The target is a winged helix-turn-helix transcriptional regulator from Candidatus Borkfalkia.

Target sequence: MRAIRLESMQNLHVAELNVLVILIDRLGTESKRLDYAELAEELGYSRNTIKYNIDKLAEAGLISKAGGKLTVIQDIFVEMPTG

Starting minibinder: MSEEERIEEFLEKLREFARKNPNYVLKEAFLVLGKEKGKLRVIVEVVDKETGKSEVFVLSDVSAVIMARNLQIIINEIRNLFPSAEEVEEEEEQ

Structure prediction before any mutation:
Amino acid sequence: MRAIRLESMQNLHVAELNVLVILIDRLGTESKRLDYAELAEELGYSRNTIKYNIDKLAEAGLISKAGGKLTVIQDIFVEMPTG
Amino acid sequence: MSEEERIEEFLEKLREFARKNPNYVLKEAFLVLGKEKGKLRVIVEVVDKETGKSEVFVLSDVSAVIMARNLQIIINEIRNLFPSAEEVEEEEEQ
């Protein structure tokens, strides 16, 4: 089961954290194009705020932007023991 | 019960446990992808620093939007209630 340590996220600005959580949910382990306007509506941000924070997450090495697609960097995931 | 109410109930369980058990420290806390798409979990493991006994608390099945809006609060509460083992990597190698 895939998980992310909260310690790895605890130093993000709140907007960065909010955006990262949504990206983790929408992307999982996949690489996809996402509609920034849709994300903005869901989180209550402007589209420009979404773009800004996605760029900040990429600068922090938490996501990758390539070919118009977003991917969560898989190194932040850990495997949890499952039953 | 609403998801926000379940988050508050989860935090209250942590507060009550921490009040009754001051020797417990944070071992690990995780944001976990749920079995159902669009749902997330938080798992908190704490350990009694004297006995090594572990306790685990789970917040299950919270929609990703609600989790996103609340995760900073959850992180802050966990940090306030349970000191981590002195993880002083790089902060202490002064």

Every structure and binding outcome here is a prediction from modeling, not a measurement.

## Mutant 1: position 30

The prediction is that arginine in place of the binder's Phe30 greatly weakens binding. Phe30, on the first strand, lies against the target's Ala3, Arg5, Val78 and Met80. Arginine loses the Arg5 contact, and binder Leu33 loses its backbone hydrogen bond to target Arg2. A positive charge probably suits this largely nonpolar patch poorly.

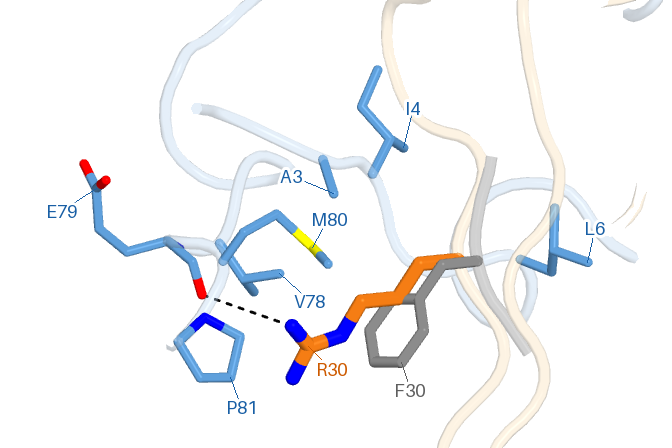
Arginine in place of Phe30 near Ala3, Val78 and Met80, with the old side chain gray, the new one orange and target residues blue. Only one of the repeated predictions is pictured each time, with dashes for its possible hydrogen bonds; the description keeps to bonds found in a majority of the models.

## Mutant 2: position 30

The predicted verdict on tyrosine in place of Phe30 is essentially unchanged binding. Tyrosine touches the same target residues, suggesting that the ring does the work and the hydroxyl is merely tolerated.

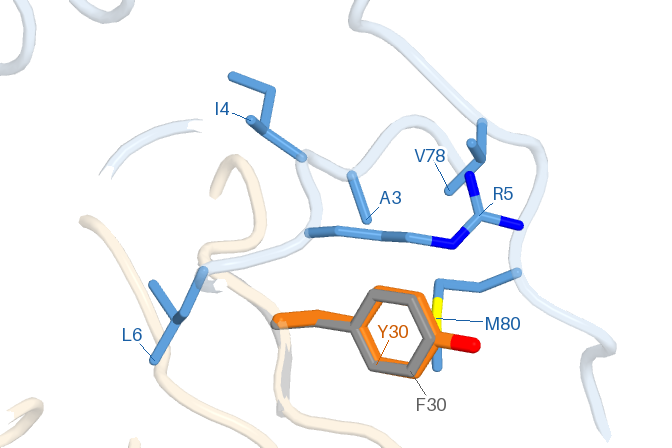
Tyrosine in place of Phe30, with target Ala3, Arg5, Val78 and Met80.

## Mutant 3: position 69

With asparagine in place of Arg69, modeled binding is about the same as for the running best. Arg69, on the binder's second helix, hydrogen-bonds to the backbone of target Glu42, while the shorter asparagine only grazes target Asn18. That bond appears dispensable.

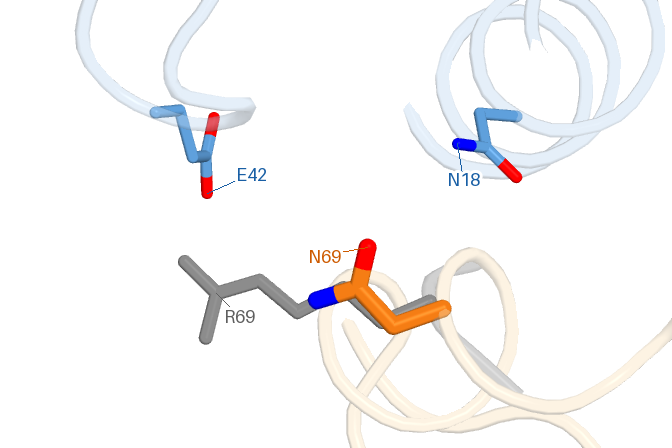
Asparagine in place of Arg69, with target Asn18 and Glu42.

## Mutant 4: position 72

With histidine in place of Gln72, this binder is predicted to grip the target better. Glutamine, also on the second helix, touches the target's Val14 and Leu17; histidine keeps only Val14. Elsewhere, binder Leu33 gains contact with target Arg2. The flat ring may sit well against Val14, though the contacts don't clearly explain the gain. This mutant becomes the running best.

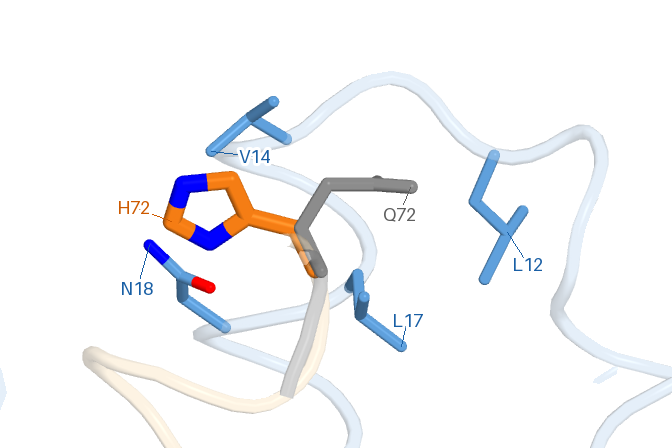
Histidine in place of Gln72, with target Val14 and Leu17.

## Mutant 5: position 31

I expect from the model that tryptophan in place of Leu31 sharply weakens binding. This first-strand leucine forms a backbone hydrogen bond with target Ile4 and nestles against Met9 and Val21. Tryptophan keeps all that and adds packing against Ile4 and Ile24, but binder Leu33 loses its packing on target Arg2, and binder Ile75 parts from target Gln10. The bulky ring probably crowds the site and disturbs its neighbors.

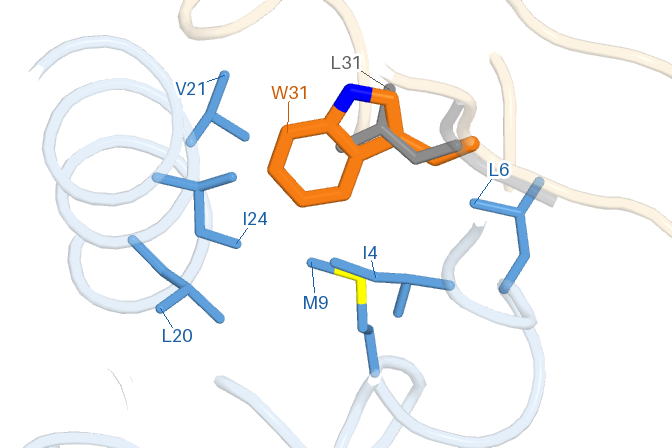
Tryptophan in place of Leu31, with target Ile4, Met9, Val21 and Ile24.

## Mutant 6: positions 30, 33 and 75

For methionine in place of Phe30, phenylalanine in place of Leu33 and glutamine in place of Ile75, the computed verdict is little change in binding. Methionine covers the old patch except target Met80. Phe33 keeps the backbone bond to target Arg2 but shifts its packing from Arg2 to Ile4. On the second helix, Gln75 trades packing against target Leu6 and Leu17 for a hydrogen bond to the Leu6 backbone. Gains and losses may cancel.

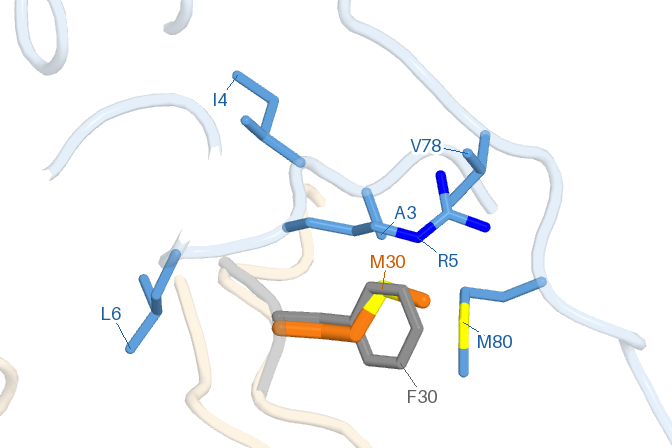
Methionine in place of Phe30, with target Ala3, Arg5, Val78 and Met80.

## Mutant 7: position 30

With valine in place of Phe30, predicted binding is weaker than for the running best. Valine picks up the target's Ile4 but no longer reaches Val78, and nearby binder residues Val32 and Leu33 lose some packing. Being nonpolar seems insufficient here: the side chain also needs reach.

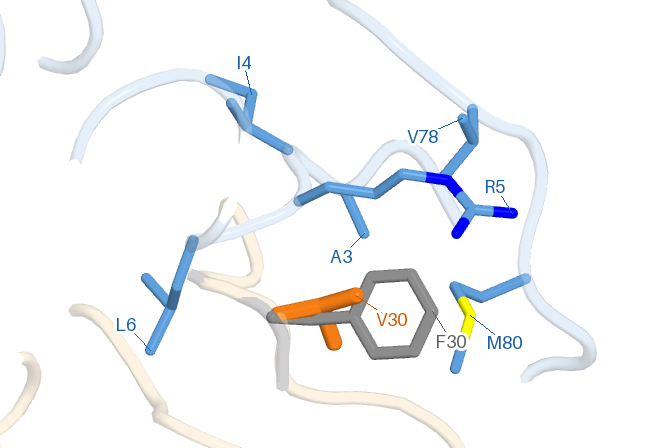
Valine in place of Phe30, with target Ala3, Ile4, Val78 and Met80.

## Mutant 8: positions 30, 68 and 71

With tyrosine in place of Phe30, methionine in place of Ala68 and phenylalanine in place of Leu71, the binder's modeled grip is worse. Tyr30 keeps the existing contacts. On the second helix, Met68 exchanges target Ile22 for Leu43, and Phe71 adds target Met9 and Val21. Meanwhile, binder Met67 leaves target Val21, and Arg69 loses its bond to target Glu42. Tyrosine was neutral alone, so suspicion falls on the added bulk in the helix.

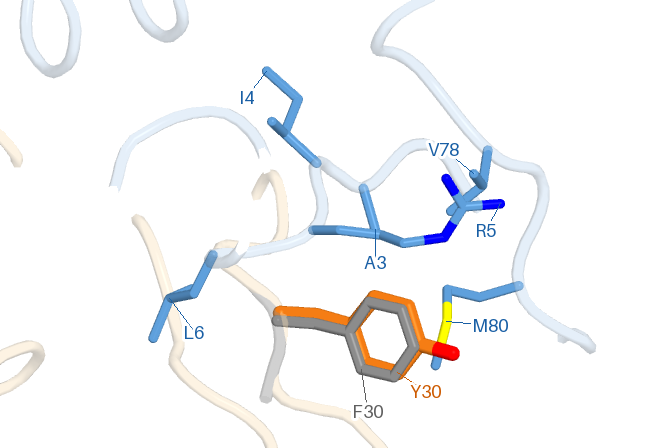
Tyrosine in place of Phe30, with target Ala3, Arg5, Val78 and Met80.

## Mutant 9: position 68

The model suggests that methionine in place of Ala68, on its own, greatly weakens binding. Alanine tucks against the target's Asn18, Val21 and Ile22. Methionine gives up Asn18 and stretches to Leu43, and neighboring binder Met67 again loses target Val21. A small side chain probably lets this helix sit close to the target.

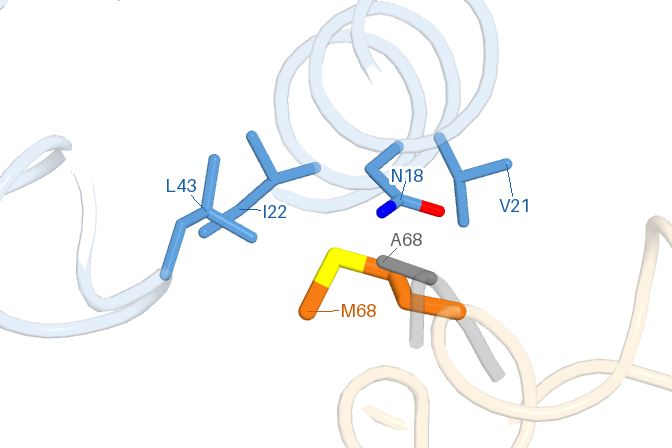
Methionine in place of Ala68, with target Asn18, Val21, Ile22 and Leu43.

## Mutant 10: position 72

The predicted verdict on valine in place of His72 is reduced binding. Both touch the target's Val14, so the contacts don't explain the difference. Histidine's ring may offer a fit that a short, branched side chain cannot.

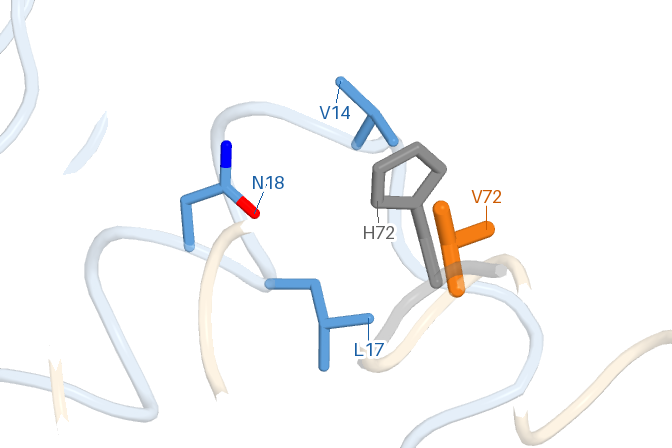
Valine in place of His72, with target Val14, Leu17 and Asn18.

## Mutant 11: positions 30, 41 and 68

With tyrosine in place of Phe30, glutamine in place of Arg41 and phenylalanine in place of Ala68, computed binding is far weaker than for the running best. Tyr30 again preserves its contacts. Arg41, on the second strand, only brushes target Met1, and glutamine makes no lasting contact. Phe68 extends to target Leu43 while binder Met67 loses target Val21. That echoes methionine at 68, making Phe68 the likeliest cause, although it isn't tested alone.

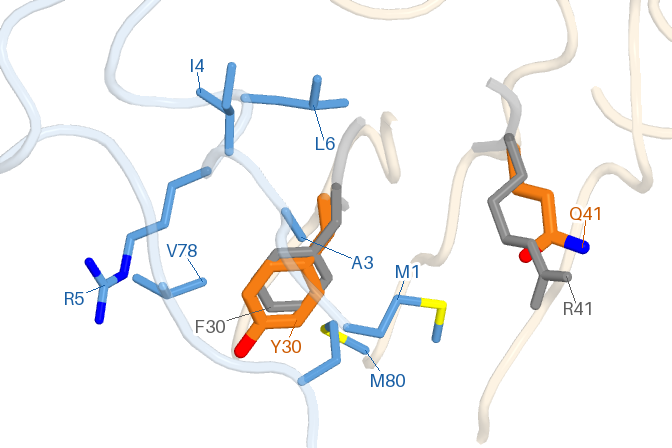
Tyrosine in place of Phe30 and glutamine in place of Arg41, with target Met1, Ala3, Val78 and Met80.

## Mutant 12: position 30

With arginine in place of Phe30, now alongside His72, the binder is predicted to grip much worse. This time arginine touches all the same target residues as phenylalanine, so lost contacts there cannot explain it. The likelier cost is a positive charge against nonpolar side chains and beside the target's own Arg5.

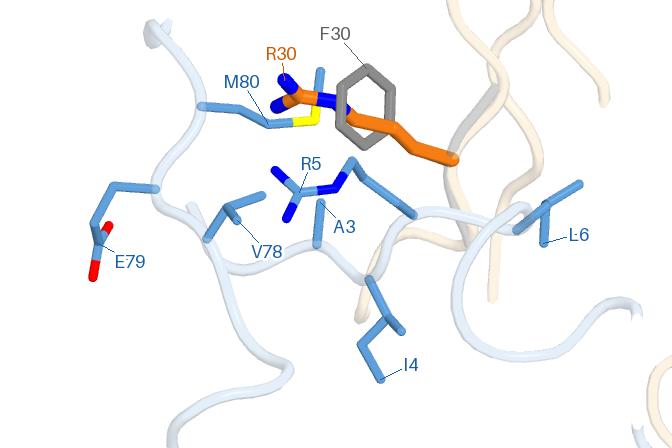
Arginine in place of Phe30, with target Ala3, Arg5, Val78 and Met80.

## Mutant 13: positions 38, 65 and 69

The expectation is that phenylalanine in place of Gly38, alanine in place of Val65 and glutamine in place of Arg69 together weaken binding. In a binder loop, Phe38 keeps glycine's backbone hydrogen bond to target Asp25 and adds packing there. On the helix, Ala65 rests on target Glu42, which valine only skims, and Gln69 loses the bond to Glu42. Losing that bond was harmless earlier, so the loop may miss glycine's flexibility, but no substitution is isolated.

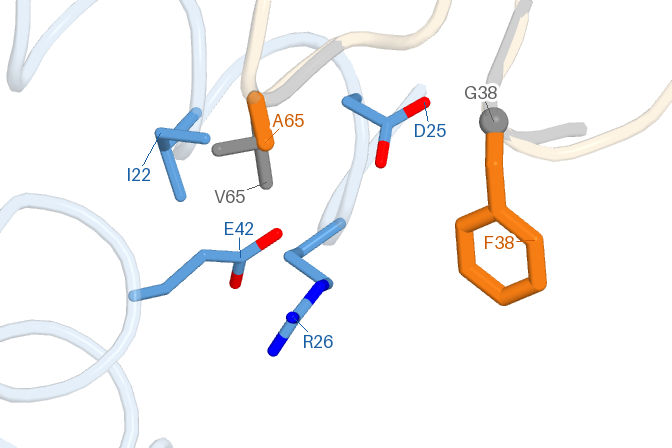
Alanine in place of Val65 and phenylalanine in place of Gly38, with target Ile22, Asp25 and Glu42.

## Mutant 14: position 78

The modeled verdict on aspartate in place of the binder's Ile78 is roughly unchanged binding. Both side chains only graze target Leu6 from the second helix. This position seems peripheral enough to tolerate a charge.

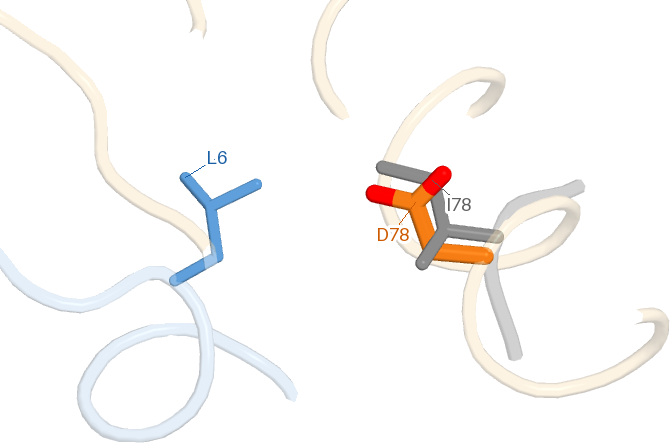
Aspartate in place of binder Ile78, with target Leu6.

## Mutant 15: positions 33, 68 and 69

With tryptophan in place of Leu33, tyrosine in place of Ala68 and tryptophan in place of Arg69, predicted binding is much weaker than for the running best. Trp33 gains target Ile4 but stops packing against Arg2 and Phe77. Tyr68 reaches target Leu43, and Trp69 gives up the bond to target Glu42. Binder Gly38 loses its bond to target Asp25, and Met67 again parts from target Val21. Crowding at 68 is a plausible cause, though either tryptophan could contribute.

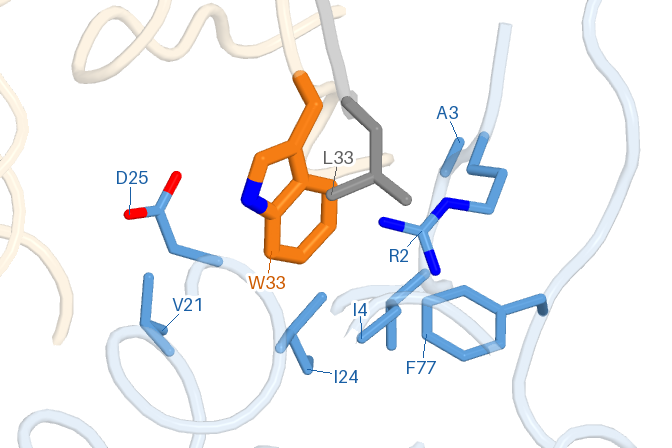
Tryptophan in place of Leu33, with target Arg2, Ile4, Ile24 and Phe77.

## Mutant 16: positions 37, 40 and 69

With asparagine in place of Lys37, phenylalanine in place of Leu40 and lysine in place of Arg69, this binder is expected to grip the target better. Asn37 removes a loop charge that sat near the target's like-charged Lys32. On the second strand, Leu40 hardly reaches target Val21, whereas phenylalanine lies against Val21, Ile24 and Asp25. Lys69 keeps the bond to target Glu42 and adds contact with Leu43, and binder Ala68 gains a backbone hydrogen bond to target Asn18. Fuller packing and less repulsion could both help, but the credit can't be divided. All three substitutions are carried forward.

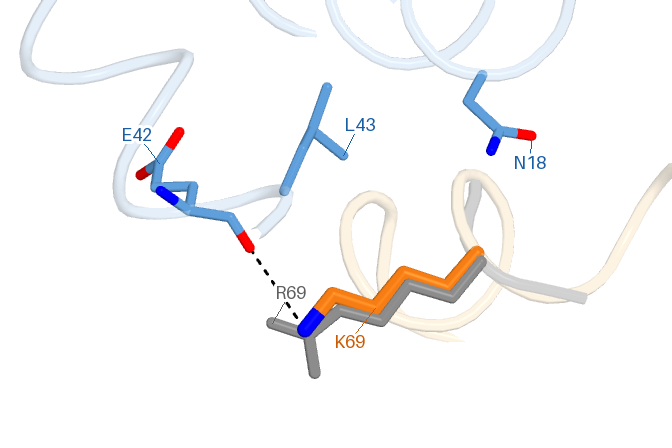
Lysine in place of Arg69, with target Asn18, Glu42 and Leu43.

## What this target wants

The best design overall is mutant 16, which carries Asn37, Phe40, Lys69 and His72. It is predicted to bind far better than the starting design, with a confidently modeled interface.

Final sequence: MSEEERIEEFLEKLREFARKNPNYVLKEAFLVLGKENGKFRVIVEVVDKETGKSEVFVLSDVSAVIMAKNLHIIINEIRNLFPSAEEVEEEEEQ

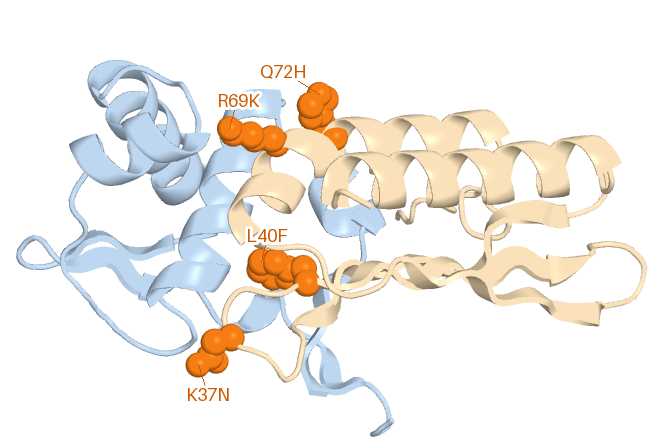
The final complex, with the target pale blue, the binder pale orange and side chains that differ from the start as orange spheres.

The predictions favor a binder strand paired with the target's N-terminal segment. Binder Ala29, Leu31 and Leu33 make backbone hydrogen bonds to target Leu6, Ile4 and Arg2, and binder Glu28 forms a salt bridge with target Arg5. Position 30 does best with a large, uncharged side chain such as phenylalanine or tyrosine, while arginine and valine fare poorly. Position 31 prefers leucine to tryptophan.

On the binder's second helix, the models favor alanine at 68, close against target Asn18 and Val21: every mutant with a larger residue there fares worse. Histidine is the best residue tried at 72, facing target Val14, and binder Met67, Leu71 and Ile75 supply nonpolar packing. Positions 69 and 78 appear more forgiving.

Phe40, an uncharged residue at 37 and Lys69 are favored as a set. Added bulk seems useful where a side chain falls short of the target, as at 40, and best avoided where the fit is already snug, as at 31 and 68.